# A nanobody on the helices of SdhE

The surface we are looking at is a helical face of SdhE, an FAD assembly factor from Alphaproteobacteria, where hydrophobic side chains lie among charged and polar ones. A nanobody of 125 residues covers it with its CDR2 and CDR3 loops.

The target sequence: MNDEITNLKKIIRYRSLYSGTKETDIIYKRIIIDKLDNLNKEELLLLSSLFNEISDNVIFNFLTKKSKPSIKYQDLINKLINET

The starting nanobody: EVQLLESGGGLVQPGGSLRLSCAASGRTSSIYSVGWFRQAPGKGREFVATIFVPIGVPYYGDSVKGRFTISRDNSKNTAYLQMNSLRAEDTAVYYCAATKRFIFEAREPSDYDYWGQGTQVTVSS

This is the structural model for those sequences.
Amino acid sequence: MNDEITNLKKIIRYRSLYSGTKETDIIYKRIIIDKLDNLNKEELLLLSSLFNEISDNVIFNFLTKKSKPSIKYQDLINKLINET
Amino acid sequence: EVQLLESGGGLVQPGGSLRLSCAASGRTSSIYSVGWFRQAPGKGREFVATIFVPIGVPYYGDSVKGRFTISRDNSKNTAYLQMNSLRAEDTAVYYCAATKRFIFEAREPSDYDYWGQGTQVTVSS
């Protein structure tokens, strides 16, 4: 078992649940939290970078298709919003 | 703003144990991570362990994994580093550090904004 991936998911889940607004929390739960088990380690680290670098308001706009993410995050965001 | 005070250092025999404490005071309510670094003579600061405070998730440096345990008492704003199976190479000044920035796996000295003065741990043999 890889404790690093498990711990990373726990912190991402925490960050997604406590974003500061109910609207953002709802979107983060549906789009990020429900998809965590579908992400590999590289994708989880990239998601962590997204949270480290980009404000919740801007991330929300990416997830709701109100703005386009940069090249670095495009594939990750597309995977998250194009649910399986 | 945030003040960190380490305690619990000292002299111990190889194979022994010590518990370090890091008491935080001041504006502590937004601390996201508390960690420990160490610096042996003639070396740079080495990451030892960190704990993500809101949910208590620990991370450890490879050289201490399995021997050291980081924990936190939220009611006392105090983090602990339980050091077991101590070796001569664990001899160093141990620094407590804290950050108010949300940083995933805060393992680098530059991730931390507040630092204690350090406590000496000496494993003699």

Every structure and binding effect here comes from computation, with nothing measured. Numbering runs sequentially along each chain, without an antibody scheme. All mutations are in the nanobody, and each design is built on the best design so far and compared with it.

## 1. F102I

We begin in CDR3, where F102 rests against target residues I11, Y14 and R15. F102I likely disfavors complex formation, so we keep the starting design. The variant has no reliable pose. A smaller side chain may cover this patch less well, at least in these surroundings.

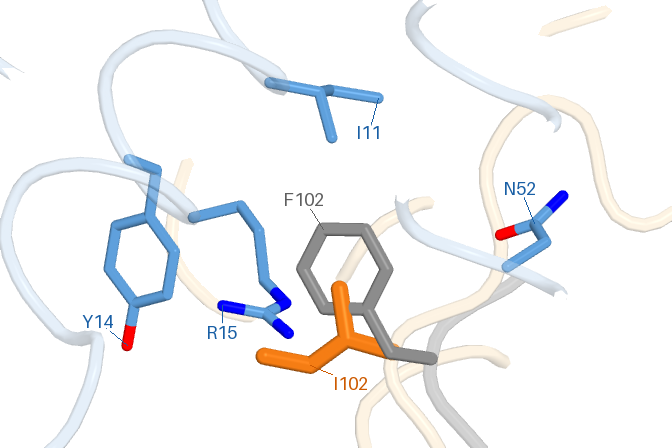
F102I beside target I11, Y14, R15 and N52, with the old side chain gray, the new one orange and target residues blue. Only one of the repeated predictions is pictured each time, with dashes for its possible hydrogen bonds; the text follows the consensus of the predictions, so the two can differ.

## 2. I103W

Next door, I103 only grazes the target's N52. With I103W, the modelled complex seems about as tightly bound, and we leave the mutation behind. The pose is uncertain, but a residue at the edge of the interface plausibly has room for a large ring.

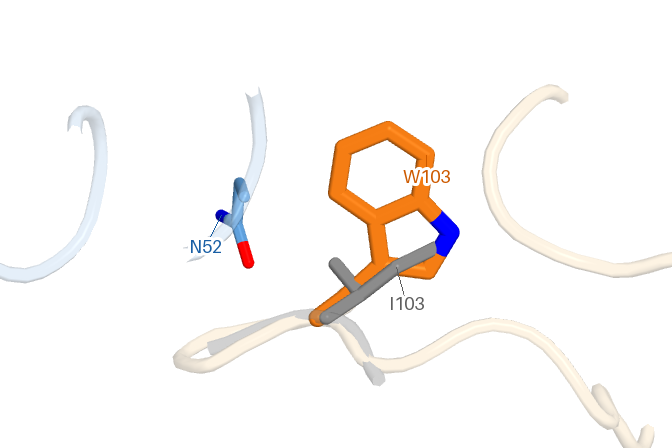
I103W near the target's N52.

## 3. F52L, I55T and Y59F

Now to CDR2. The binder's F52 touches target I11 and Y14, I55 touches both of those and K10, and Y59 touches I11. Variant F52L/I55T/Y59F is predicted to be affinity-lowering and is set aside. No dependable pose emerges. Less hydrophobic cover over the helix could be responsible, though we cannot separate the mutations.

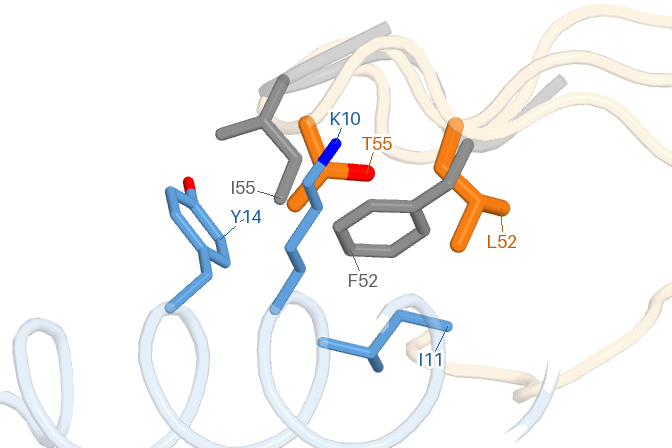
I55T and F52L with target K10, I11 and Y14.

## 4. I103H

We return to I103 and its faint contact with target N52. Relative to the best design so far, I103H gives a roughly equivalent binder in the prediction, and it is not kept. Histidine packs against N52, while the binder's F102 loses target Y14. The gain and loss may cancel.

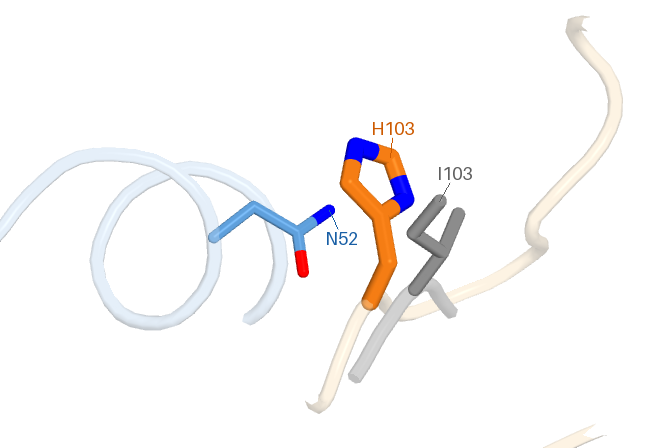
I103H next to target N52.

## 5. I55L

In CDR2, I55 lies across target K10, I11 and Y14. I55L likely favors complex formation, and this becomes the best design so far. Leucine touches the same residues, and the binder's V57 loses target K10. Leucine's different branching may fit more comfortably, but the contacts alone do not explain the gain.

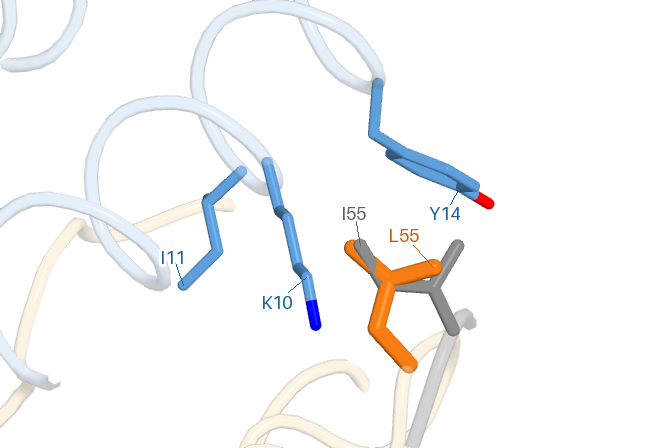
I55L against target K10, I11 and Y14.

## 6. F104S

The CDR3 residue F104 reaches target I11, I12, R15, S48, F51 and N52, and its backbone hydrogen-bonds to N52. With F104S, the modelled complex seems far more loosely bound, so phenylalanine stays. We get no trustworthy pose. In this version of the nanobody, the ring appears to be an anchor that serine cannot replace unaided.

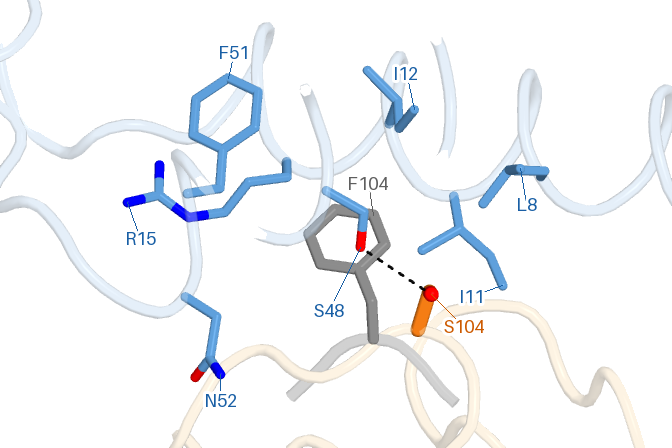
F104S amid target L8, I11, I12, R15, S48, F51 and N52.

## 7. F104W

What about F104W, a larger ring in that same site between target I11, I12 and F51? This variant is predicted to be strongly affinity-lowering, and we drop it. Its pose is unresolved. The site may be unable to accommodate tryptophan's bulk or shape.

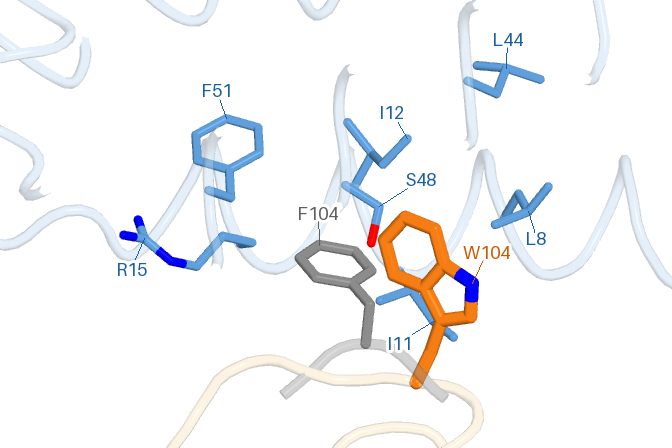
F104W with target L8, I11, I12, R15, L44, S48 and F51.

## 8. V57Q

Back in CDR2, V57 sits against target N7 and I11. Relative to the best design so far, V57Q makes a much poorer predicted binder, so valine remains. The model cannot place the variant with confidence. A long, polar side chain is probably a poor substitute for compact hydrophobic contact with I11.

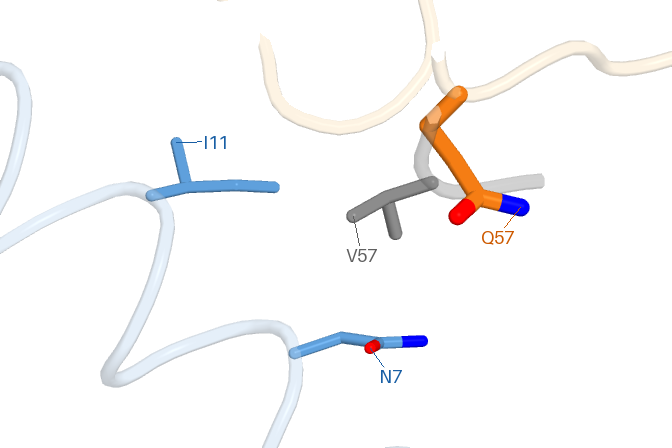
V57Q beside target N7 and I11.

## 9. F102L, I103Y and F104Y

Here a stretch of CDR3 changes together. F102 covers target I11, Y14 and R15, I103 brushes target N52, and F104 fills the site by target I12 and F51. The combination likely disfavors complex formation strongly and is discarded. There is no firm pose to inspect. Burying tyrosine's hydroxyl at 104 could be costly, but its neighbors may contribute too.

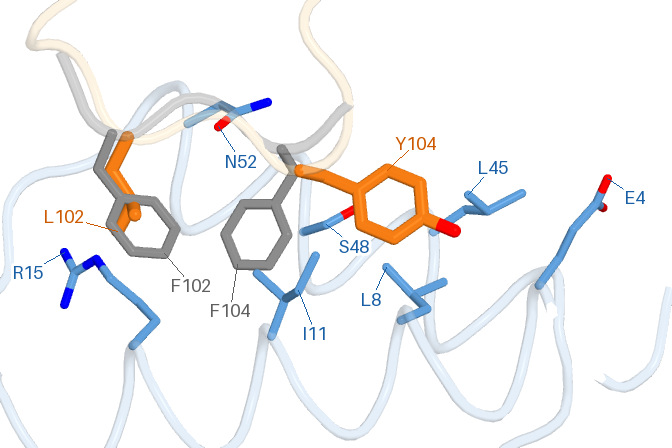
F104Y and F102L laid onto the earlier design's pose, with target E4, L8, I11, R15, L45, S48 and N52.

## 10. F52W, F102W and F104V

The binder's F52, F102 and F104 all meet target I11, and the first two also meet Y14. With F52W, F102W and F104V, the modelled complex seems far more loosely bound, and none is carried forward. The pose is unreliable. Enlarging two rings while removing another may upset the fit around I11.

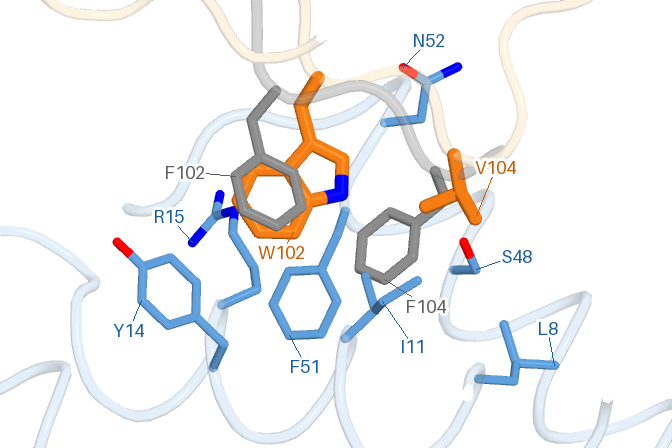
F104V and F102W with target L8, I11, Y14, R15, S48, F51 and N52.

## 11. P54E, L55I and F104Q

P54 touches target Y14, L55 spans target K10, I11 and Y14, and F104 occupies its largely hydrophobic site. Variant P54E/L55I/F104Q is predicted to be strongly affinity-lowering, so we move on without it. No convincing pose appears. It both undoes the helpful leucine and puts a polar amide at 104, and either could matter, as could the new charge.

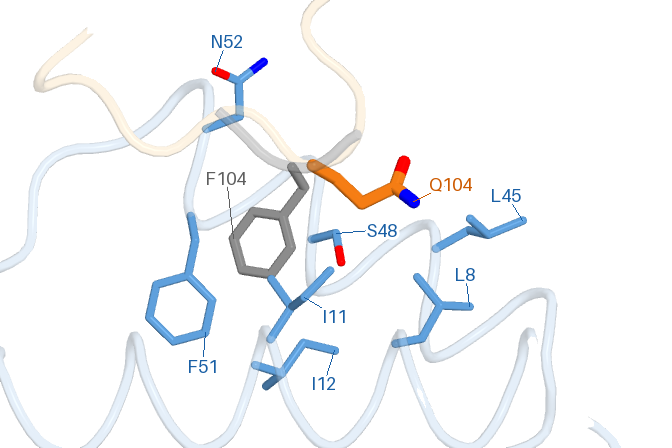
F104Q among target L8, I11, I12, L45, S48, F51 and N52.

## 12. F52D, L55I and F104Y

The binder's F52 and L55 share target I11 and Y14, while F104 meets I11 from CDR3. Relative to the best design so far, F52D, L55I and F104Y make a much poorer predicted binder, which we discard. The pose is again uncertain. Aspartate against a hydrophobic patch is a plausible liability, though it is not tested alone.

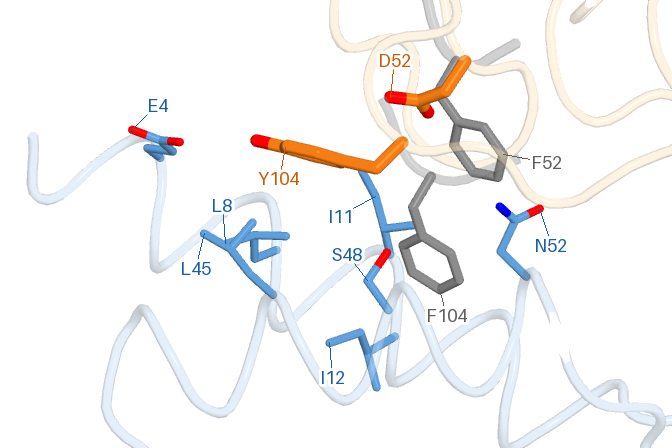
F104Y and F52D with target E4, L8, I11, I12, L45, S48 and N52.

## 13. I31T, P54K and F102I

I31, in CDR1, has no steady contact with the target. P54 touches target Y14, and F102 touches target I11, Y14 and R15. Together, I31T, P54K and F102I likely favor complex formation, and we carry all three forward.

T31 stays off the interface and K54 packs on Y14. I102 keeps Y14 and R15 but gives up I11, while the binder's F104 gains target L8. Remember that F102I alone was unfavorable in the starting design. Its companions, or the leucine now at 55, may let the loops settle differently.

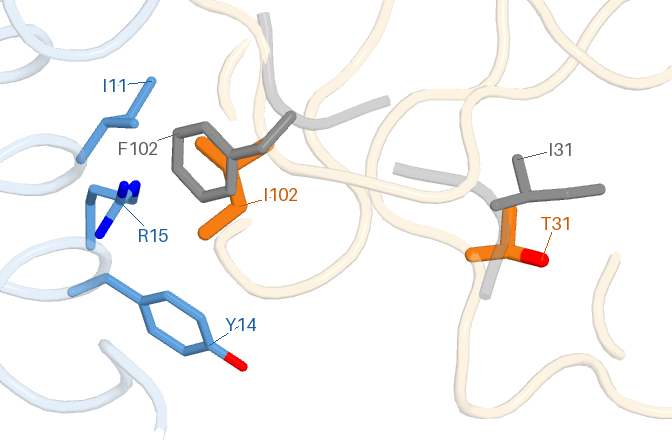
F102I and I31T, with target I11, Y14 and R15.

## 14. I103S

I103 still makes only glancing contact with target N52. With I103S, the modelled complex seems far more loosely bound, so isoleucine stays. Serine grazes N52 too, but the binder's F104 loses target L8. Since tryptophan and histidine were tolerated earlier, bulk at 103 may help support the loop.

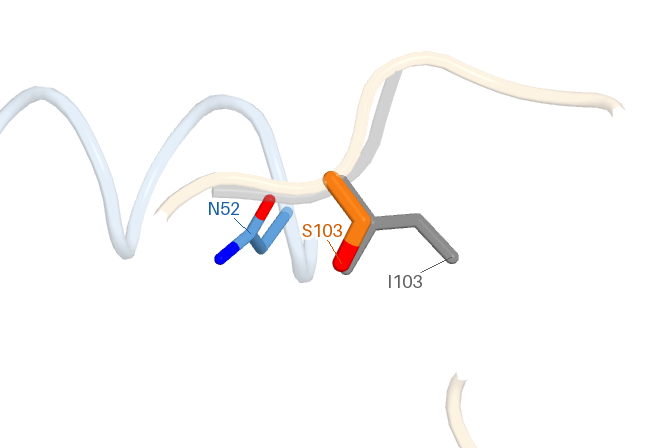
I103S close to target N52.

## 15. F104L

F104 now contacts target L8, I11, I12, R15, S48, F51 and N52. Variant F104L is predicted to be affinity-lowering and is not adopted. Leucine keeps the backbone hydrogen bond to N52 and most of the packing, but loses L8 and F51. It appears to fill the site only partly.

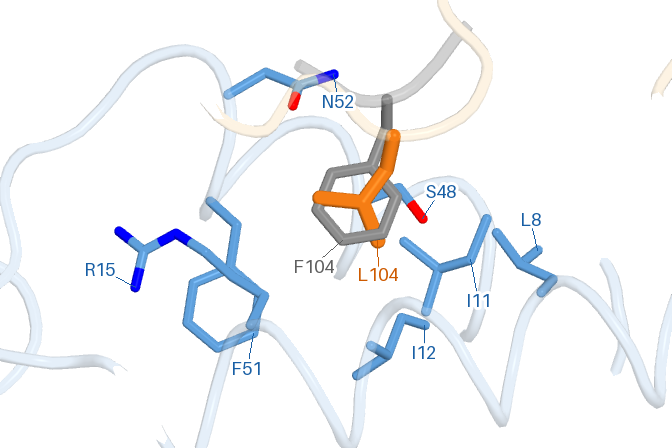
F104L surrounded by target L8, I11, I12, R15, S48, F51 and N52.

## 16. L55N, I102P and E105D

L55 lies on target K10, I11 and Y14, I102 lies on target Y14 and R15, and E105 skims target L45. Relative to the best design so far, L55N, I102P and E105D make a much poorer predicted binder, and we keep none. Without a credible pose, we can only suspect lost hydrophobic contact at 55 or a loop distorted by proline.

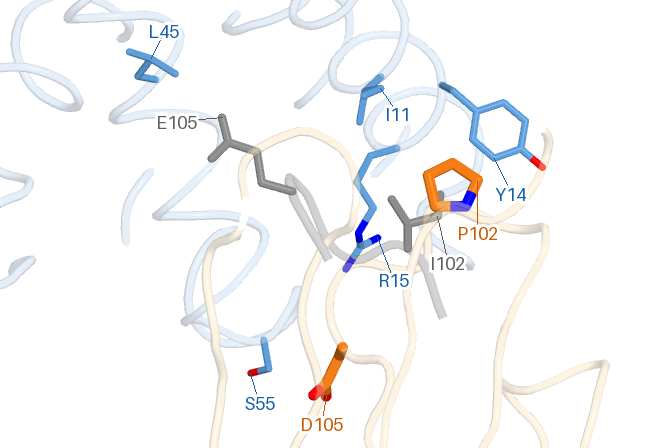
I102P and E105D with target I11, Y14, R15, L45 and S55.

## 17. I103P

Now I103, with its light touch on target N52, becomes proline. I103P likely disfavors complex formation strongly and is dropped. Its placement is unclear. Proline restricts the backbone, which could disturb the neighboring hydrogen bond from binder residue 104 to N52.

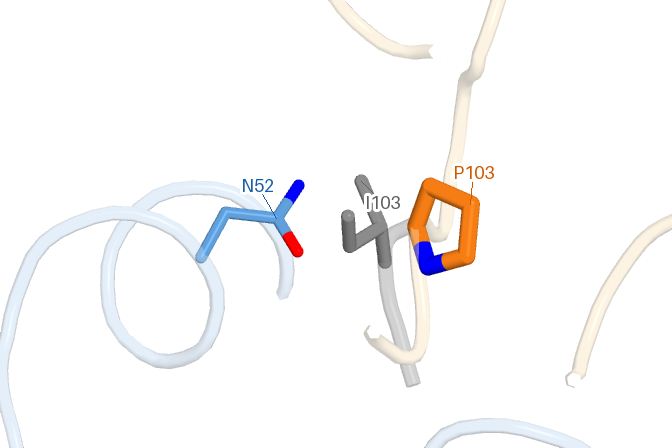
I103P alongside target N52.

## 18. E105L

E105 barely reaches target L45, and in the starting design it lay near the like-charged target E4. With E105L, the modelled complex seems more tightly bound, giving us a new best design so far. Leucine also only skims L45, and the binder's L55 loses target I11. With no added packing to point to, the benefit may come from removing a charge near a hydrophobic and acidic patch.

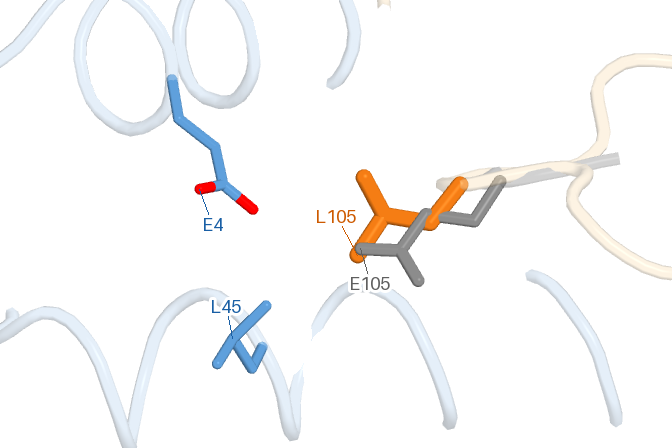
E105L with target E4 and L45.

## 19. Y32G, T99S and F104S

Neither Y32 in CDR1 nor T99 in CDR3 steadily touches the target. F104 has its broad contact from target L8 to F51, plus the backbone hydrogen bond to N52. Variant Y32G/T99S/F104S is predicted to be affinity-enhancing, and we keep it.

G32 and S99 make no steady contact either. S104 packs on target R15 and S48, hydrogen-bonds to S48 and retains the backbone bond to N52. The binder's P58 gains a backbone hydrogen bond to target N7, and Y59 gains a hydrogen bond to target E4, although the binder's D62 also approaches that acidic residue. R101 loses its bond to the target's N52 backbone, and I102 loses target R15.

F104S alone was very unfavorable in an earlier design. Smaller residues at 32 and 99 may allow a rearrangement that suits serine, but the mutations adopted in between could also contribute.

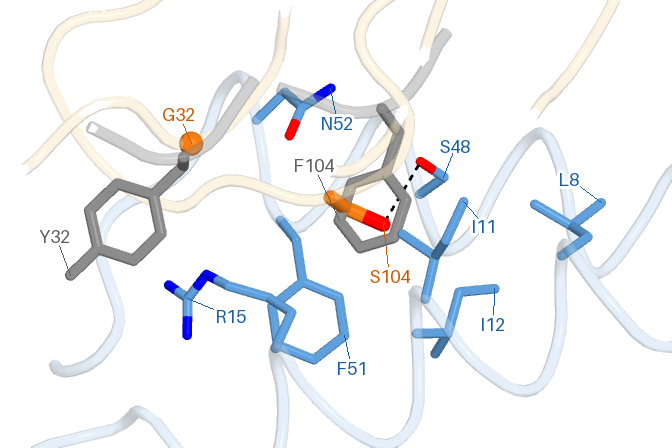
F104S and Y32G, with target L8, I11, I12, R15, S48, F51 and N52.

## What this target wants

Design 19 is the best overall and is predicted to bind far better than the start, with a confidently modelled interface. It carries I31T, Y32G, P54K, I55L, T99S, F102I, F104S and E105L.

Its sequence: EVQLLESGGGLVQPGGSLRLSCAASGRTSSTGSVGWFRQAPGKGREFVATIFVKLGVPYYGDSVKGRFTISRDNSKNTAYLQMNSLRAEDTAVYYCAASKRIISLAREPSDYDYWGQGTQVTVSS

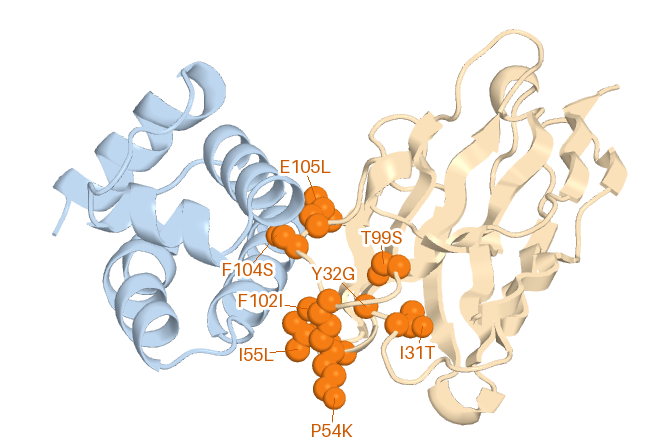
The whole final complex, with the target pale blue, the binder pale orange and side chains that differ from the start as orange spheres.

The predictions favor hydrophobic cover for the target's I11 and Y14. The binder's F52 touches both, compact V57 covers I11, and L55, preferred over isoleucine, lies on Y14 and K10. K54 and I102 also meet Y14. Toward the start of that helix, polar contacts take over: target N7 bonds to the backbone of the binder's P58, and target E4 pairs with Y59 and forms a salt bridge with framework K65.

On the other helix, the predictions favor hydrogen bonds to target S48 and N52, supplied by the binder's S104 and the backbone of L105. Leucine is preferred over glutamate at 105 and ends up against target L8, while the binder's R107 packs on target L45. Position 104 depends on its surroundings: phenylalanine beats each single replacement tried, and serine succeeds only alongside other changes.

The predictions argue against glutamine at 57, serine or proline at 103, and tryptophan or leucine at 104. They also suggest judging mutations in context, because a side chain that is unfavorable alone can belong to a favorable combination.